Engineer: The target is bacterial uL24, a protein of the large ribosomal subunit. The site spans several strands, a short helix and nearby loops, and the binder is a nanobody.

Target: MKLRKGDKVQIMKGKDRVRKTKKGEKMTKGNQGKVVSVSPEKSRLIVEGLNMRFKHIRPKREGEKGQRVELPTSISVANVMLVCPKCNKTARVGYRLLDSDIKGKKKVRICKKCGEAID

Starting binder: EVQLVESGGGVVQPGRSLRLSCAASGFKDKDFDNHWVRQAPGKGLEWIGNILSNGAPVYNPSLKSLVTISRDDSTNTLYLQMNSLRAEDTAIYYCARIELGSDDYEYDEFYWGKGTLVTVSS

A model of the two together, with the target as the first chain:
Amino acid sequence: MKLRKGDKVQIMKGKDRVRKTKKGEKMTKGNQGKVVSVSPEKSRLIVEGLNMRFKHIRPKREGEKGQRVELPTSISVANVMLVCPKCNKTARVGYRLLDSDIKGKKKVRICKKCGEAID
Amino acid sequence: EVQLVESGGGVVQPGRSLRLSCAASGFKDKDFDNHWVRQAPGKGLEWIGNILSNGAPVYNPSLKSLVTISRDDSTNTLYLQMNSLRAEDTAIYYCARIELGSDDYEYDEFYWGKGTLVTVSS
């Protein structure tokens, strides 16, 4: 998975989330946020303050009220793009192999729009 | 056949710690987001936090210092550790799973446990 915790990302597909923000709740100034959790095996991540889902718990009996809860849920990595810390544009992530005589890094992430290393 | 069972609730004195468990069964071959949610008497539902498979937990900022969420994949069990409990932490605590289908826009794929009551009282 090319995205990591701490990356700034933009939601590229999230019509339902945009509608919630646009409906006057003003949850955020946009559809960008910081990645706070990743699941590489599932190719999913959680973005701070984004991809909120509402669950309405319906009453089973007369007299009980339905309840709503707002839950941050994961989003597929396919639906986000990196916001590059160097050029501030949304971009795909690539890799550059390093010739390293020093143990550690064998490759570094790069922004495919500006070409800068982002690690 | 899908089942979530919370346990570990009970009466506890203020200042003590408590660990809740959520055992899940019947969730084979599906991806899930795992959540803890609570409801204090006379209040609405309050989200505590979630955790992805192999991911770090994410917490409600107002509760972050009070709780720790973890999971044990080998037993398919979700945990909520609560510390320094206060009377305002009295609530029914629920675990929940959101089924991650092929359509990330589905809103109604929630599974809830029965809840476990935690009472913080002298």

Analyst: All structures and binding effects here are computed, and none is measured. Numbering runs sequentially along each chain, without an antibody scheme.

Engineer: In CDR2, binder Asn54 hydrogen-bonds to target Glu41. Does p.Asn54Asp make a better or a worse binder?

Analyst: A better one, by prediction, so it becomes the parent for further substitutions. Asp54 hydrogen-bonds to target Ser39 and the Glu41 backbone. These bonds probably outweigh the nearby like charge of Glu41 and the lost contact between binder Tyr107 and target Arg53.

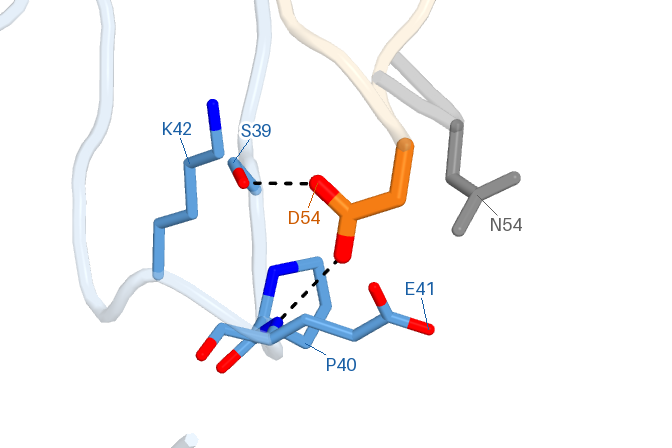
The p.Asn54Asp substitution, old side chain gray and new orange, with target Ser39, Glu41 and Lys42 in blue. Only one of the repeated predictions is pictured each time, with dashes for its possible hydrogen bonds; the description keeps to bonds found in a majority of the models.

Engineer: Binder Ser53 grazes target Ser39 and Lys42, while Tyr105 in CDR3 grazes target Lys15. What do p.Ser53Glu and p.Tyr105Asp do to the interaction?

Analyst: Nothing notable; the modelled interaction holds and the parent stays. Glu53 forms a salt bridge with target Lys42, and Asp105 brushes target Arg53. The new bridge brings no evident net benefit.

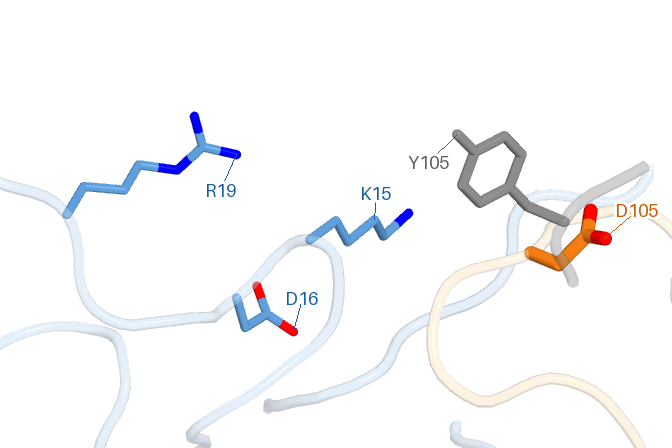
The p.Tyr105Asp substitution with target Lys15, Asp16 and Arg19.

Engineer: In CDR1, binder Asp31 forms a salt bridge with target Lys42. Does p.Asp31Val compromise recognition?

Analyst: No, predicted recognition is unaffected, and the parent stays. Val31 rests against Lys42 without the bridge, suggesting that this charge pair is dispensable.

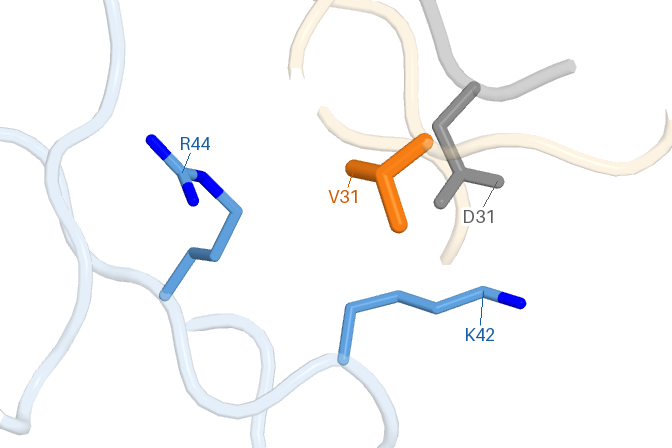
The p.Asp31Val substitution with target Lys42 and Arg44.

Engineer: How does p.Asp31Ile, replacing the same bridging aspartate, change binding?

Analyst: It leaves computed binding as is, and is not kept. Ile31 also lies against target Lys42, while binder Trp112 loses target Val69. Extra bulk apparently adds little.

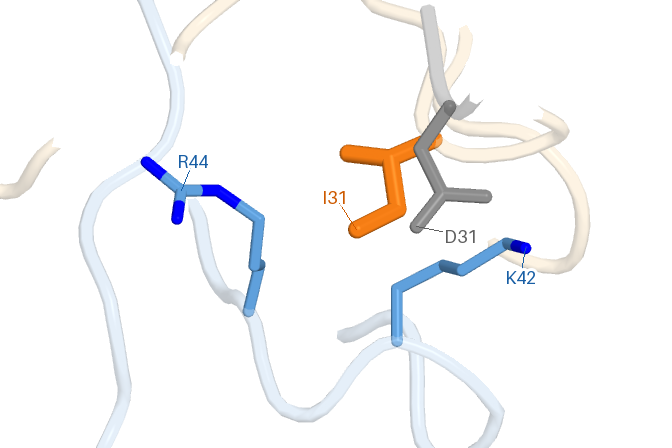
The p.Asp31Ile substitution with target Lys42 and Arg44.

Engineer: Binder His35 contacts target Leu71, and binder Leu52 sits against target Ser39, Ile46 and Ser74. Would p.His35Leu with p.Leu52Gln be a gain or a loss?

Analyst: A predicted loss, so the parent stays. No reliable pose emerges. Polar glutamine may suit the Ile46 surface poorly, but either substitution could be responsible.

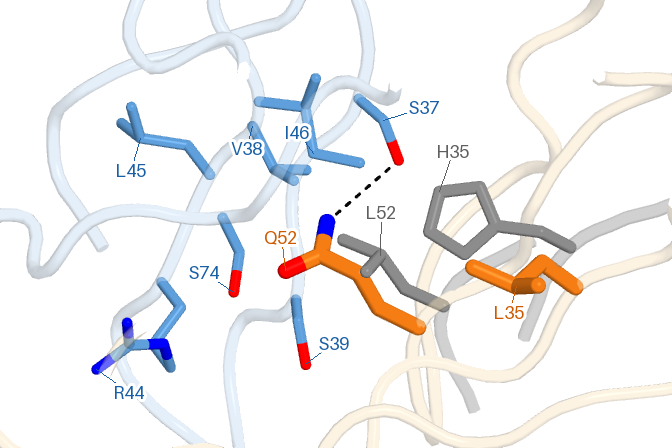
The p.Leu52Gln and p.His35Leu substitutions with target Ser39, Ile46 and Ser74.

Engineer: Binder Asn50 hydrogen-bonds to the backbone of target Pro72. Does p.Asn50Arg, with p.Asp31Gln at the Lys42 bridge, undermine what the parent does well?

Analyst: Yes, severely in the prediction, and both are dropped. The binder cannot be placed with confidence. Since position 31 tolerates other residues, I suspect the long, charged arginine fits badly beside Pro72.

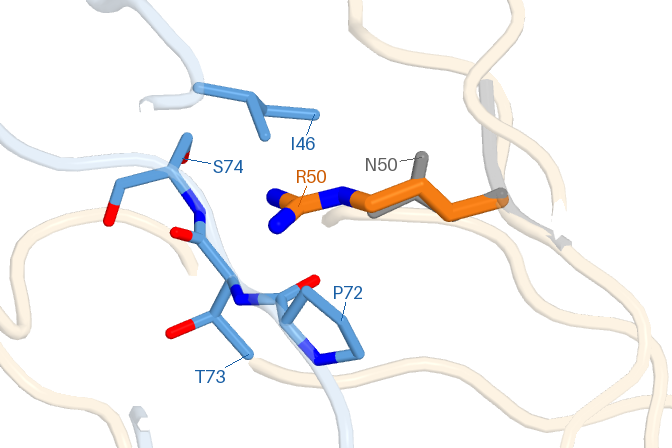
The p.Asn50Arg substitution, overlaid on the parent's pose, with target Ile46 and Pro72.

Engineer: Binder Ser53 skims target Ser39 and Lys42, and Leu100 in CDR3 contacts target Arg44. Do p.Ser53Tyr and p.Leu100Tyr make a better or a worse binder?

Analyst: A better binder is predicted, and it becomes the parent. Tyr53 lies against target Glu41 and Lys42, and Tyr100 keeps the Arg44 contact. Binder Leu52 gains target Leu45, while binder Trp112 loses target Val69. The rings plausibly offer broad surfaces to those long charged side chains, though neither can take sole credit.

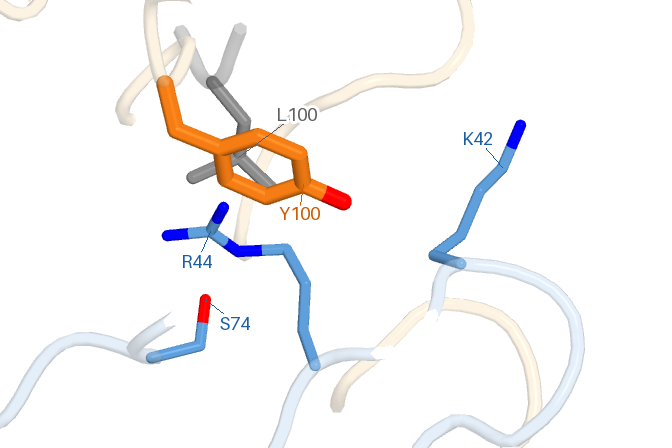
The p.Leu100Tyr substitution with target Lys42, Arg44 and Ser74.

Engineer: Binder Leu52 now touches target Ser39, Leu45, Ile46 and Ser74, and binder Tyr53 covers target Glu41 and Lys42. What do p.Leu52Asn and p.Tyr53Ser do to the interaction?

Analyst: They greatly loosen the modelled interaction, so the parent stays. With no trustworthy pose, I can only infer that removing two adjacent packing side chains is costly.

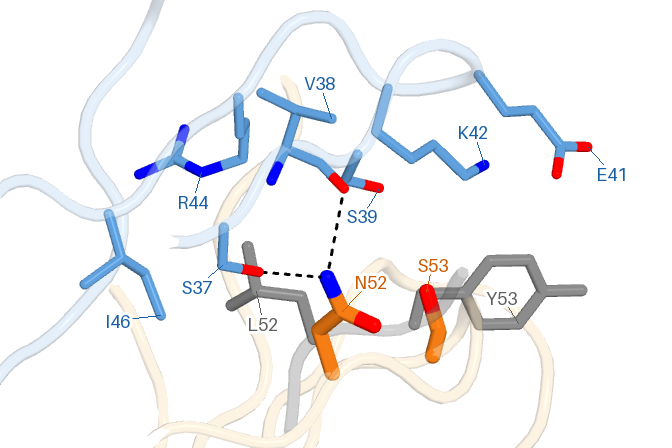
The p.Leu52Asn and p.Tyr53Ser substitutions with target Ser39, Glu41, Lys42 and Ile46.

Engineer: Binder Phe32 has no stable target contact. Does p.Phe32Glu, with p.Leu52Asn at the target's Ile46 patch, compromise recognition?

Analyst: Yes, predicted recognition is badly compromised, and neither is kept. The pose is again uncertain. Losing the leucine may explain it, though replacing Phe32 could also disturb CDR1's shape.

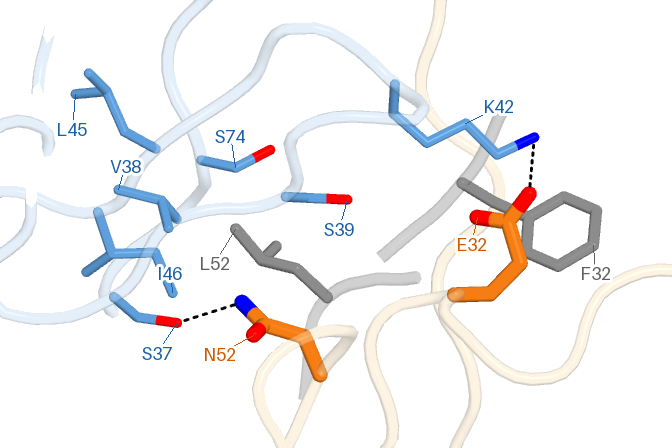
The p.Leu52Asn and p.Phe32Glu substitutions with target Ser39, Leu45 and Ile46.

Engineer: Binder Tyr100 leans on target Arg44. How does p.Tyr100Arg, paired with the same p.Leu52Asn, change binding?

Analyst: The pair sharply erodes computed binding, and the parent stands. No dependable pose results. Repulsion from Arg44 might compound the loss of leucine packing.

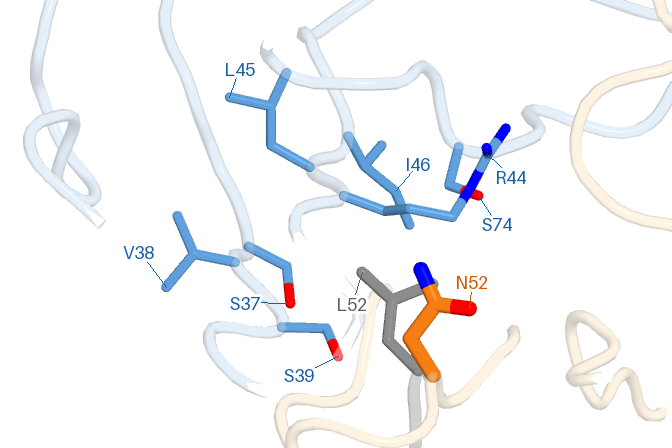
The p.Leu52Asn substitution, overlaid on the parent's pose, with target Ser39, Arg44 and Ile46.

Engineer: Binder Asp31 still pairs with target Lys42, and binder Asn50 bonds to the target's Pro72 backbone. Would p.Asp31Asn with p.Asn50Leu be a gain or a loss?

Analyst: A predicted gain, and this design becomes the parent. Asn31 hydrogen-bonds to Lys42, and Leu50 nestles against target Ile46 and Pro72. Binder Ile98 gains target Thr73, while binder Leu52 loses target Ser74. Leucine probably suits this nonpolar patch better than asparagine, although its effect is not isolated.

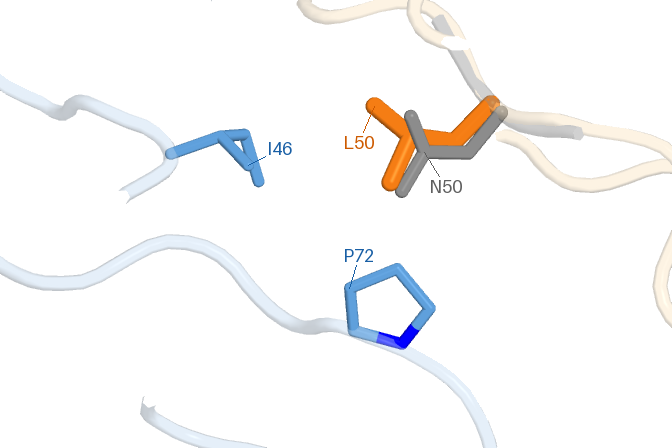
The p.Asn50Leu substitution with target Ile46 and Pro72.

Engineer: Binder Asp104 contacts target Asn79, and binder Tyr105 contacts target Lys13 and Gly14. Do p.Asp104Glu and p.Tyr105Asp undermine the parent?

Analyst: No, the design is predicted to keep pace, though the parent stays. Neither new residue holds a steady contact, and binder Trp112 gains target Arg58. Those loop contacts appear to matter little.

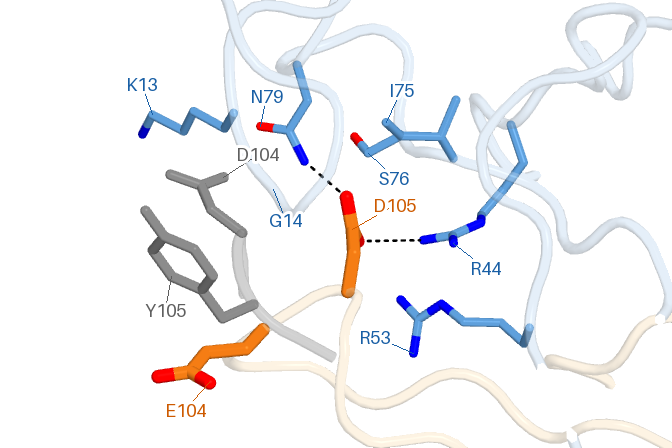
The p.Tyr105Asp and p.Asp104Glu substitutions with target Lys13, Gly14 and Asn79.

Engineer: Binder Asn31 bonds to target Lys42, and binder Asp54 to target Ser39 and the Glu41 backbone. Do p.Asn31Arg and p.Asp54Pro make a better or a worse binder?

Analyst: A worse one, by prediction, so both are dropped. Arg31 finds no stable partner. Pro54 touches target Glu41 and Lys42 and makes a backbone hydrogen bond to Ser39. Binder Tyr53 loses Glu41, while binder Asp108 gains target Lys55. The missing hydrogen bonds to the target helix may explain the decline.

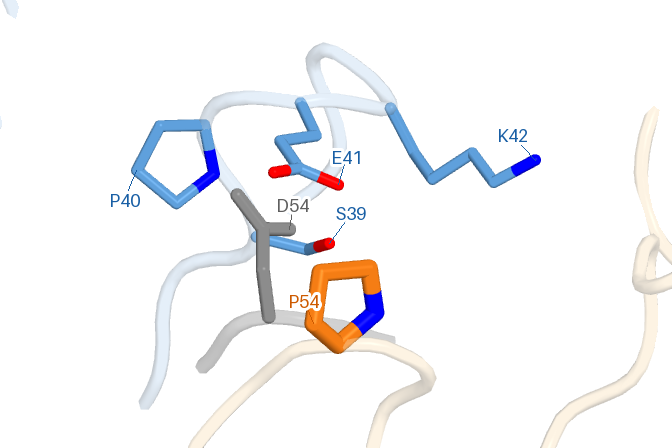
The p.Asp54Pro substitution with target Ser39, Glu41 and Lys42.

Engineer: Binder Leu52 now covers target Ser37, Val38, Ser39 and Ile46, and binder Phe110 meets target Lys55. What do p.Leu52Asn and p.Phe110Val do to the interaction?

Analyst: They loosen the modelled interaction, and the parent stays. Val110 still meets Lys55, but Asn52 only grazes its surroundings. That points toward position 52 without proving it.

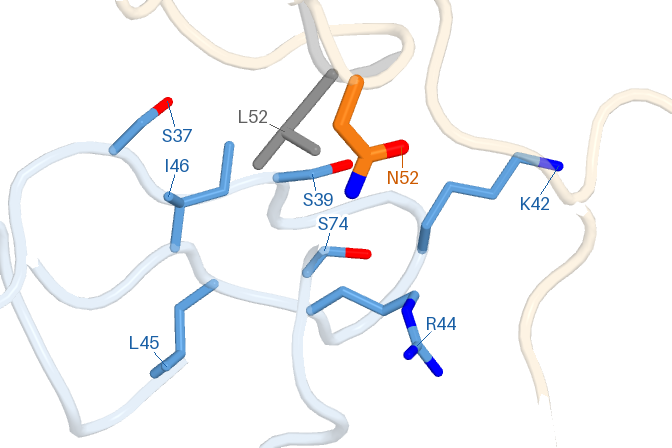
The p.Leu52Asn substitution with target Ser37, Ser39 and Ile46.

Engineer: Binder Tyr53 rests on target Glu41 and Lys42, and binder Tyr100 on target Arg44. Do p.Tyr53Asn and p.Tyr100Asp compromise recognition?

Analyst: Yes, predicted recognition suffers greatly, and the tyrosines stay. Asn53 has no lasting contact, although Asp100 touches Arg44 and makes a backbone hydrogen bond to it. Binder Leu52 loses target Ser37 and Val38, and binder Asn31 trades its Lys42 bond for packing. The rings may therefore support neighboring contacts too.

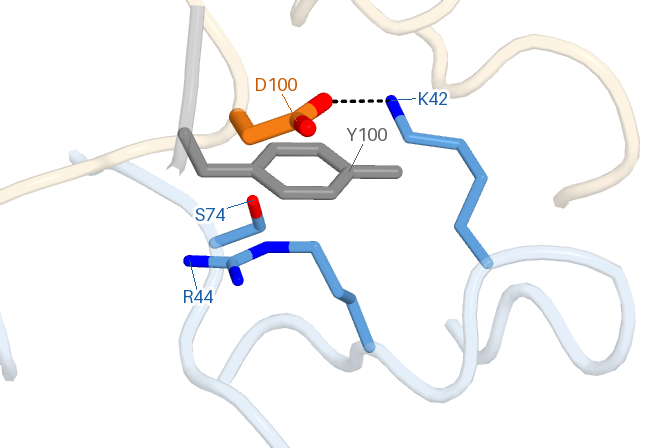
The p.Tyr100Asp substitution with target Lys42, Arg44 and Ser74.

Engineer: Binder Asp33 hydrogen-bonds to both the backbone and side chain of target Ser74. How does p.Asp33Thr change binding?

Analyst: It erodes computed binding and is not kept. Thr33 scarcely reaches Ser74, so its hydroxyl apparently cannot replace the carboxylate's bonds.

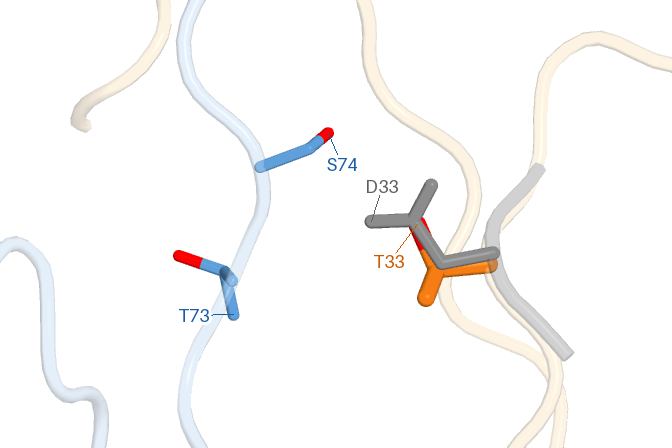
The p.Asp33Thr substitution with target Thr73 and Ser74.

Engineer: Which design is best overall?

Analyst: The one carrying p.Asp31Asn, p.Asn50Leu, p.Ser53Tyr, p.Asn54Asp and p.Leu100Tyr. It is predicted to bind far better than the start, with a confidently modelled interface.

Final binder: EVQLVESGGGVVQPGRSLRLSCAASGFKDKNFDNHWVRQAPGKGLEWIGLILYDGAPVYNPSLKSLVTISRDDSTNTLYLQMNSLRAEDTAIYYCARIEYGSDDYEYDEFYWGKGTLVTVSS

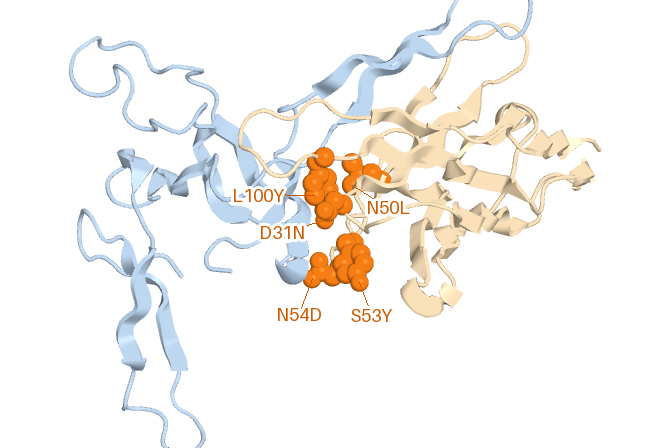
The final complex, target pale blue and binder pale orange, with substituted side chains as orange spheres.

Engineer: What does this target want from a binder?

Analyst: The predictions favor nonpolar packing bordered by hydrogen bonds. On the binder, that means leucines at 50 and 52 around target Ile46, and tyrosines at 53 and 100 against target Glu41, Lys42 and Arg44, all inferred from paired substitutions. Single substitutions support aspartates at 33 and 54, bonding to target Ser74 and Ser39 respectively. Binder His35, Trp47 and Ile98 also cover target Leu71, though their individual importance is untested.

Binder position 31 tolerates valine or isoleucine, and 104 and 105 accept acidic replacements. The predictions disfavor threonine at 33, and designs with polar residues at 52, arginine at 50, proline at 54 or small polar replacements for both tyrosines.